Designing an antibody against a bacterial ArsR-type protein

The target is a bacterial HTH arsR-type domain-containing protein, or possibly one domain of it: MASSELPHPRAEELQVGPILLALADENRRRVVAELAARPDEERLCASFELPVGKSSRTHHWRVLREAGLVYQRDAGNRLYMRLRKEDLDRRFPGLIQAVIAADRNPR

The starting binder is an antibody Fv with a heavy (VH) and a light (VL) variable domain: VH: EVQLVQSGAEVKKPGSSVKVSCKASGGSFTDSTISWVRQAPGQGLEWMGGIFIFLRSANYAQKFQGRVTITADESTSTAYMELSSLRSEDTAVYYCARVGLRYSEKSSISWGQGTLVTVSS VL: NFMLTQPHSVSESPGKTVTISCTRSSGKIDDSFIYWYQQRPGSAPTTVIYRDTNRPSGVPDRFSGSIDSSSNSASLTISGLKTEDEADYYCQSYDSDANRLVFGGGTKLTVL

Predicted structure:
């Protein structure tokens, strides 16, 4: 059986609205912040320790991918992802860092 | 069409502070960034810092860290830049520049008319 | 931290074509978008190229931007030069490692 590639928006299709909606959720912001700390590395999606159930994690992965925040690679029984840092920094310079900084100072 | 109107020219003594305003009209103020860029006489453009309005998250060039504060007021669609401990080398024209974040604005950049700040003893 | 280097000045006759270069000192020119600003004497800057190659509404198509990855540079090309094109031109990019905007030193264009 041939594996199918997951759909990702193209870099020129990235829009601030979907990105901000994706980043409204605390769990998705934690994932993005962890990926941003090591932007050149893929992470196994299952390796993230989020306080949510399996179906919620699957939803979060799809929302991150469809917004264009991450590239996800389907390796059969495993899903990997990494931050689309280059695309995001080109289209929205400083946005990801500003979101991460805002979370660090919640008061 | 987005327009940026800045406050008028100021003459300041060394050691004082200046606060320059930048009022935006048109576009979405909330879904934008405002950068502050200065230009000393006969010199090039120098980035001082900027702010994501919706996050109220400001970032500053290292050279100005501790002396510059960038804020915004969404109710008046106005951004502010305050520079403290002024020196003669701070004499410059101060510009605000806005980048709209919505796709419909196509990431174009609008510039304010500039505000001359003269620091003289 | 990278720098953007521009020639200090360029000149060319009306009707001819000029190219202004913008060379990135470290990292890749492709890592971030390049913007170009025109500043006439006594005036605020205006944007003539955004995101490497795009013209804002109202900017004539004789202004074009390009990227050359092999020389790690961007270029602004102005064809059919007019005397009104006499101005200072700045390139600008974003340094993601330092989280700051970077301007080139500027190029004075003289139309002779």
């Amino acid at each position: 059986m041939a594996s199918s590639e997951l759909p990702h928006p193209r870099a020129e299709e990235l829009q601030v609205g979907p990105i901000l909606l994706a980043l409204a959720d605390e769990n998705r912001r934690r994932v993005v912040a962890e990926l941003a700390a090591r932007p050149d590395e893929e992470r196994l999606c299952a390796s993230f320790e989020l306080p949510v159930g399996k179906s919620s994690r699957t939803h979060h992965w799809r929302v991150l991918r469809e917004a264009g925040l991450v590239y996800q690679r389907d390796a059969g029984n495993r899903l990997y992802m990494r931050l689309r840092k280059e695309d995001l920094d080109r289209r929205f310079p400083g946005l990801i860092q500003a979101v991460i900084a805002a979370d660090r100072n919640p008061r | 069409e987005v327009q940026l109107v800045q406050s008028g020219a100021e003459v300041k003594k060394p050691g004082s502070s200046v606060k320059v305003s930048c009022k935006a009209s048109g576009g979405s103020f909330t879904d934008s960034t405002i950068s502050w860029v200065r230009q000393a006489p006969g010199q090039g453009l120098e980035w001082m810092g900027g702010i994501f309005i919706f996050l109220r998250s400001a970032n500053y060039a290292q050279k100005f860290q501790g002396r510059v504060t960038i804020t915004a007021d969404e109710s008046t669609s106005t951004a502010y830049m305050e520079l403290s401990s002024l020196r003669s080398e701070d004499t410059a024209v101060y510009y605000c520049a806005r980048v709209g974040l919505r796709y419909s604005e196509k990431s174009s950049i609008s510039w304010g008319q500039g505000t001359l700040v003269t620091v003289s003893s | 931290n990278f720098m953007l280097t521009q020639p200090h000045s360029v000149s060319e006759s009306p009707g001819k074509t000029v190219t202004i270069s913008c060379t990135r000192s470290s990292g890749k020119i492709d890592d971030s978008f390049i913007y170009w600003y025109q500043q006439r004497p006594g005036s605020a800057p205006t944007t003539v190229i955004y995101r490497d190659t795009n013209r804002p509404s109202g900017v004539p198509d004789r202004f074009s931007g390009s990227i050359d990855s092999s020389s790690n540079s961007a270029s602004l090309t102005i064809s059919g030069l007019k005397t009104e094109d006499e101005a200072d031109y700045y390139c600008q990019s974003y340094d993601s490692d330092a989280n700051r905007l970077v301007f080139g030193g500027g190029t004075k264009l003289t139309v002779l």

The site has two kinds of surface. One is largely hydrophobic, with the target's helical residues Val16, Leu20, Leu95, Ala98 and Val99 meeting VH Phe52, Phe54, Leu55 and Leu101. The other, covered mainly by VL, runs from the target's charged Lys85, Asp89, Arg90 and Arg91 into a loop holding Pro93 and Gly94. Numbering is sequential along each chain and follows no antibody scheme.

Every structure and outcome here is computed, not measured in a lab. Each step is compared with the parent sequence, meaning the best design up to that point.

Step 1 makes the swap VH Ser57→Asn in CDR-H2, and predicted affinity decreases. The serine only grazes target Ala98, and with asparagine the antibody can no longer be placed reliably. A larger polar amide may be awkward beside an alanine methyl group, which offers it no hydrogen bond. The swap is dropped.

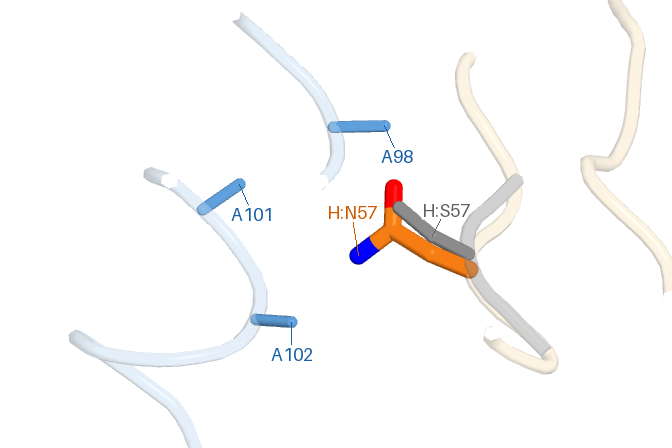
VH Ser57→Asn, with the old side chain in gray, the new one in orange and target Ala98, Ala101 and Ala102 in blue. Only one of the repeated predictions is pictured each time, with dashes for its possible hydrogen bonds; the text counts only contacts that most of the models share.

Step 2 tries VH Ser57→Ala, and predicted affinity increases. Alanine touches target Ala98 as lightly as serine does, so no new contact accounts for the gain. Taken with the asparagine result, this suggests a spot suited to a small nonpolar group, perhaps because a polar one gives up water without gaining a partner. VH Ala57 joins the parent sequence.

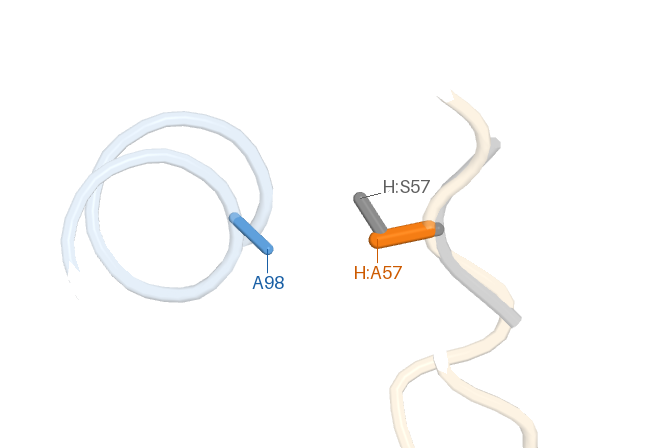
VH Ser57→Ala beside target Ala98.

Step 3 combines VH Phe52→Tyr/Phe54→Leu with VL Asp30→Glu/Tyr94→Glu, and the modelled interface deteriorates sharply. In the parent sequence, the two CDR-H2 rings cover target Leu20, Gly94, Leu95 and Ala98, while VL Asp30 makes a backbone hydrogen bond to target Arg90. VL Tyr94 in CDR-L3 lies against target Asp89, Pro93 and Gly94, hydrogen bonding to the Gly94 backbone and to Gln97.

The variant has no dependable binding geometry. Lost aromatic surface or a new negative charge near target Asp89 could be responsible, but the four swaps cannot be separated. None is kept.

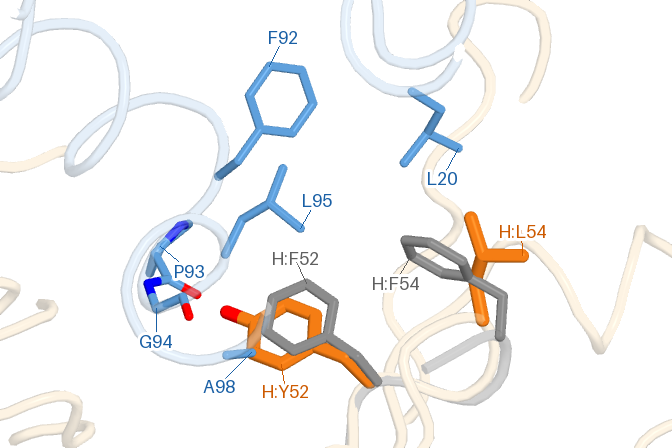
VH Phe52→Tyr/Phe54→Leu laid onto the parent's pose, with target Leu20, Gly94, Leu95 and Ala98 among the residues drawn.

Step 4, VH Asp31→Leu in CDR-H1, leaves predicted affinity about the same. The aspartate has no lasting contact, and the leucine just reaches target Leu20. Two leucines are chemically well matched, but so glancing a touch probably buries little surface. The aspartate stays.

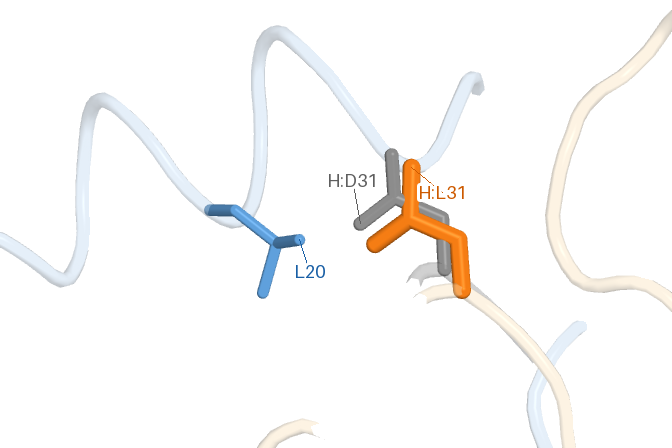
VH Asp31→Leu near target Leu20.

In step 5, VL Asp31→Glu in CDR-L1 makes no real difference to predicted binding. Both acids brush target Glu86 and Arg90, so the same charge faces the same mixed surroundings. Elsewhere, VL Ser96 and Asn99 gain hydrogen bonds to target Gln97 without any net benefit, and the parent sequence is unchanged.

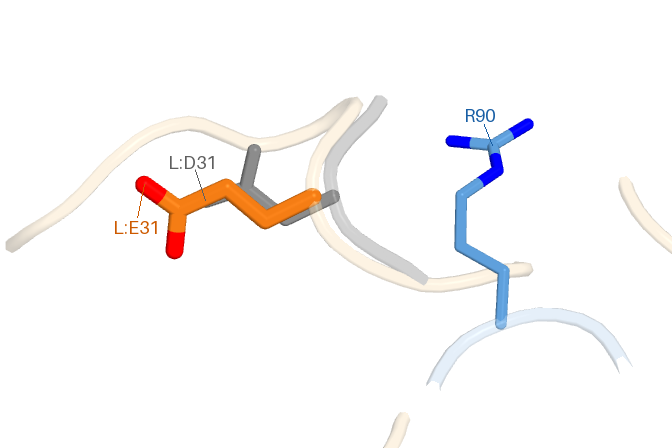
VL Asp31→Glu next to target Arg90.

Step 6 introduces VH Lys106→Ser in CDR-H3, and the modelled interface holds level. Neither residue keeps in contact with the target, which may be why losing the long, charged side chain matters little. Nearby, VH Tyr103 comes to rest on target Arg91, but the swap is not carried forward from this step.

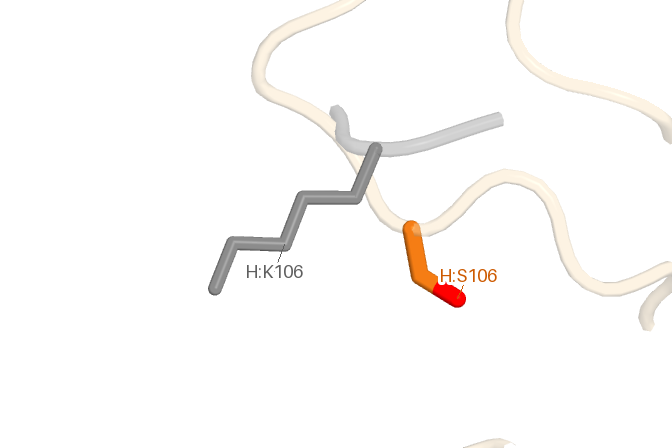
VH Lys106→Ser, with no target residue close enough to draw.

Step 7, VH Leu55→Trp in CDR-H2, is predicted to weaken binding greatly. Leucine nestles against Ala98 and Val99 on a target helix, whereas the tryptophan variant finds no convincing placement. Both side chains are hydrophobic, so shape is the likelier problem: a broad, rigid indole may not fit where a branched leucine does. Leucine remains.

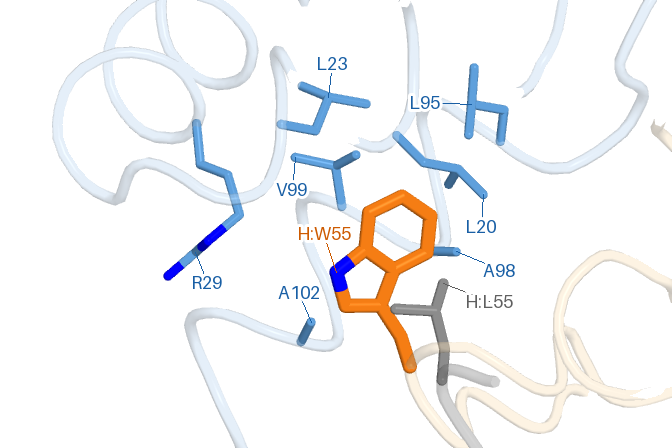
VH Leu55→Trp among target Leu20, Leu23, Arg29, Leu95, Ala98, Val99 and Ala102.

With VH Arg56→Gln, step 8 gives an equally good predicted binder. Although this CDR-H2 position is next to VH Leu55, neither arginine nor glutamine engages the target consistently. A backbone hydrogen bond appears between VL Ser96 and target Gln97, again with no overall gain, and the parent sequence keeps its arginine.

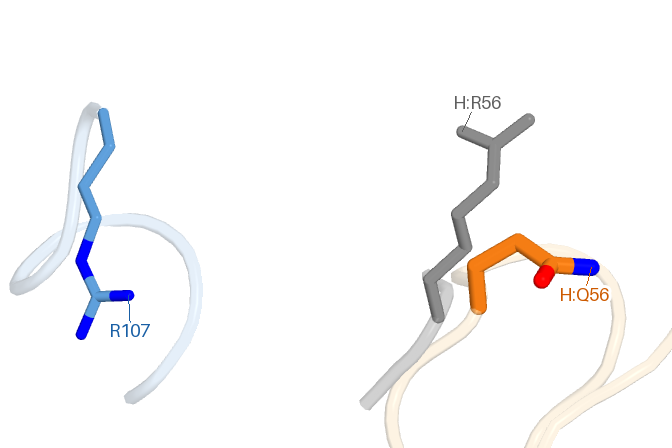
VH Arg56→Gln near target Arg107.

Step 9 makes the swap VL Phe33→Tyr in CDR-L1, and predicted affinity hardly moves. Either ring lies against target Arg90 and Arg91, whose long side chains and flat, charged tips are common partners for aromatics. The ring appears to do the work, with the hydroxyl adding little. Phenylalanine is retained.

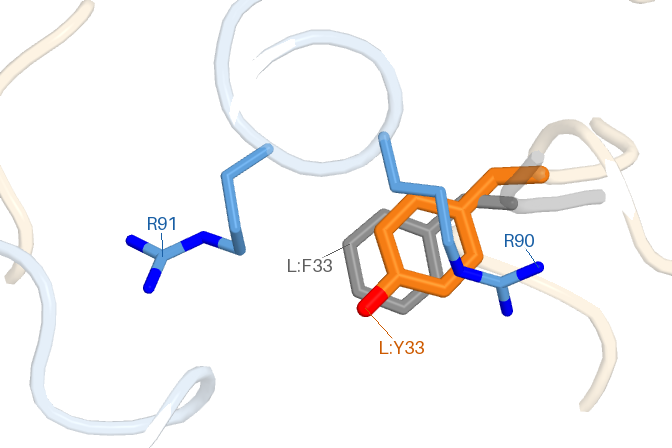
VL Phe33→Tyr with target Arg90 and Arg91.

Step 10 tries VH Leu55→Gly, and the result is a much poorer predicted binder. The side chain that covers target Ala98 and Val99 is gone, and the antibody's position becomes uncertain. Glycine probably leaves a gap and may also loosen the loop. Together with the tryptophan result, this points to a need for a medium-sized hydrophobic residue, and leucine stays.

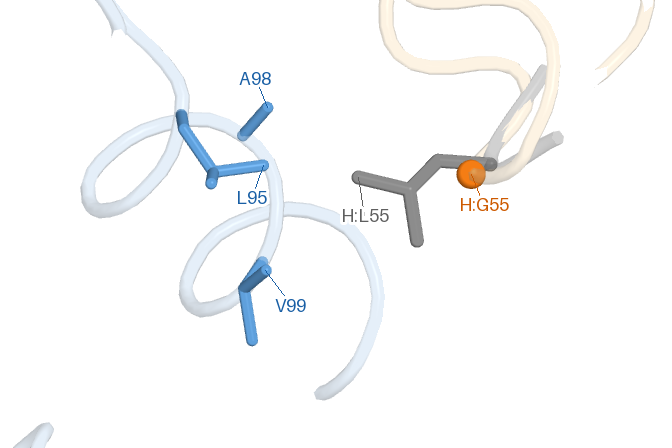
VH Leu55→Gly laid onto the parent's pose, beside target Leu95, Ala98 and Val99.

Step 11 joins VH Lys106→Ser to VL Asp30→Gly/Asp31→Ala/Arg100→Glu and is predicted to strengthen binding. In CDR-L1, VL Gly30 keeps the backbone hydrogen bond to target Arg90, and VL Ala31 skims target Glu86 and Arg90 as the aspartate does. VH position 106 and VL position 100, in CDR-L3, have no stable target contact before or after.

VH Tyr103 gains packing against target Arg91, but that also happens with VH Lys106→Ser alone, which is neutral. Removing two acids might ease repulsion from target Glu86, though the contacts do not explain the gain and no single swap can take the credit. All four enter the parent sequence.

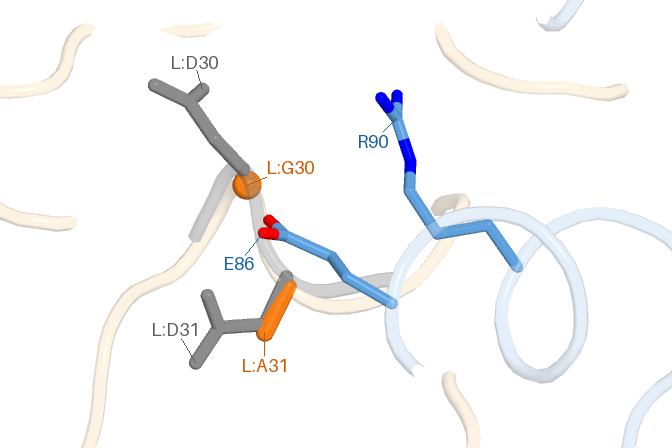
VL Asp30→Gly/Asp31→Ala beside target Glu86 and Arg90.

Step 12 brings together VH Phe52→Val/Arg56→Gly and VL Gly30→Ala/Ser96→Asn, and predicted affinity decreases steeply. Beforehand, VH Phe52 covers target Gly94, Leu95 and Ala98, while VH Arg56 has no regular partner. VL Gly30 makes its backbone bond to target Arg90, and VL Ser96 in CDR-L3 hydrogen bonds to target Lys85 and rests on Asp89.

No trustworthy complex emerges for the variant. Valine may be too short to replace the ring, or asparagine may disrupt the serine's polar contact, but the cause is unresolved. The set is discarded.

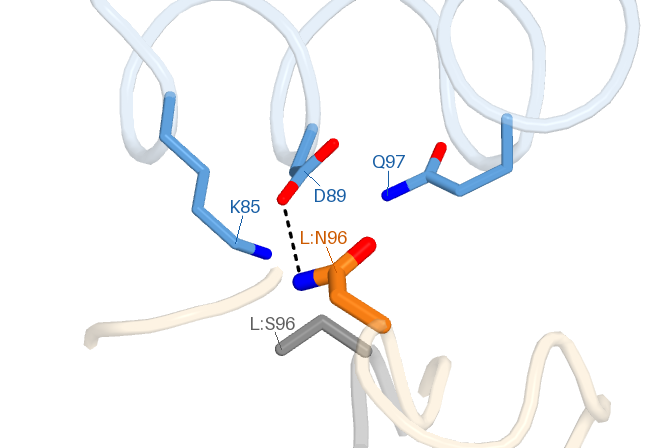
VL Ser96→Asn with target Lys85, Asp89 and Gln97.

Step 13, VH Phe54→Glu/Leu101→Trp/Tyr103→Glu with VL Phe33→Glu, is predicted to impair binding severely. In the parent sequence, VH Phe54 sits on target Leu20 and Leu95. From CDR-H3, VH Leu101 meets target Val16 and VH Tyr103 meets target Glu12 and Arg91, while VL Phe33 lies on target Arg90 and Arg91.

The variant's contacts are too uncertain to read. Trading three rings for carboxylates plausibly removes packing and puts charge against leucines, and the tryptophan may add crowding. Any attraction to the target's arginines seems unable to compensate, and the parent sequence stands.

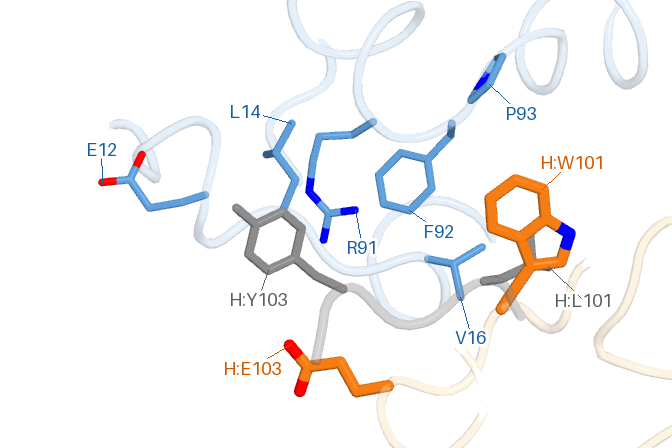
VH Leu101→Trp/Tyr103→Glu with target Glu12, Leu14, Val16, Arg91, Phe92 and Pro93.

In step 14, VH Arg56→Tyr leaves predicted binding essentially unchanged. Like arginine and glutamine, tyrosine forms no persistent target contact here. Three quite different side chains faring alike suggests a tolerant position, and arginine is kept.

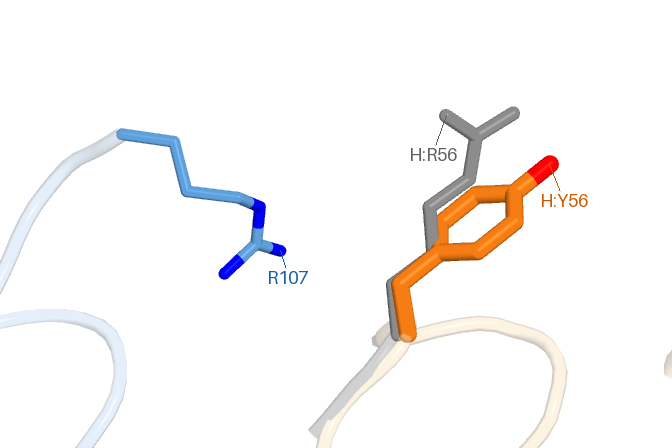
VH Arg56→Tyr near target Arg107.

Step 15 makes the swap VL Ser32→Asn in CDR-L1, and the modelled interface improves. Serine lightly touches target Arg90, while the longer asparagine also grazes Asp89, and a neutral amide may suit this pair of opposite charges. Across the interface, VH Phe54 trades target Leu95 for Leu23, and VH Ala57 settles against target Ala98 and Ala102. The gain could therefore come partly from a shift in how the antibody sits. The swap is kept.

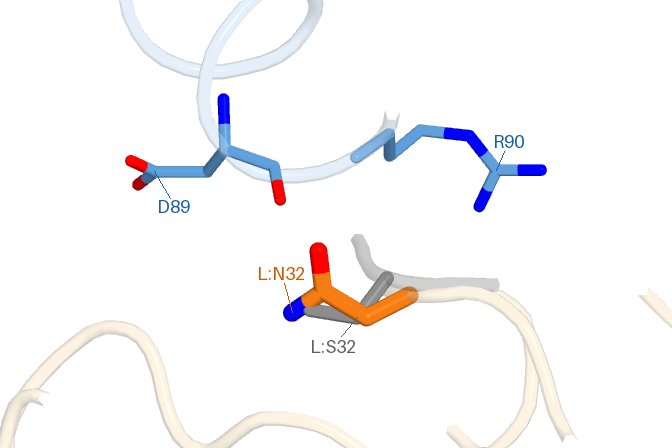
VL Ser32→Asn beside target Asp89 and Arg90.

The design from step 15 is the best overall, a far better predicted binder than the start, with a confidently modelled interface. It carries VH Ser57→Ala/Lys106→Ser and VL Asp30→Gly/Asp31→Ala/Ser32→Asn/Arg100→Glu.

Its sequence is: VH: EVQLVQSGAEVKKPGSSVKVSCKASGGSFTDSTISWVRQAPGQGLEWMGGIFIFLRAANYAQKFQGRVTITADESTSTAYMELSSLRSEDTAVYYCARVGLRYSESSSISWGQGTLVTVSS VL: NFMLTQPHSVSESPGKTVTISCTRSSGKIGANFIYWYQQRPGSAPTTVIYRDTNRPSGVPDRFSGSIDSSSNSASLTISGLKTEDEADYYCQSYDSDANELVFGGGTKLTVL

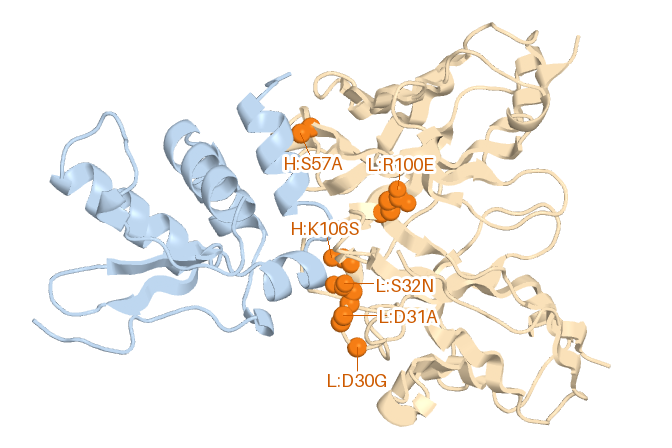
The whole final complex, with the target in pale blue, the binder in pale orange and the side chains that differ from the start as orange spheres.

On this target's hydrophobic helices, the predictions favor well-fitted nonpolar side chains: phenylalanines at VH 52 and 54, leucines at VH 55 and 101, and a small alanine at VH 57. The evidence is most direct at VH 55 and 57, since the others change only in groups. On the charged stretch and its loop, the favored design places aromatic rings at VL 33, VL 94 and VH 103, makes backbone hydrogen bonds from small residues at VL 30 and 31 to target Arg90, and sets neutral polar residues at VL 32 and 96 near target Asp89.

The predictions argue against a much larger or smaller residue at VH 55, a polar amide at VH 57, and combinations that replace contacting rings with acids or smaller side chains. Single swaps at VH 31, 56 and 106 make little difference. What the predictions favor is keeping the aromatic and leucine core intact while refining the lightly touching positions around it.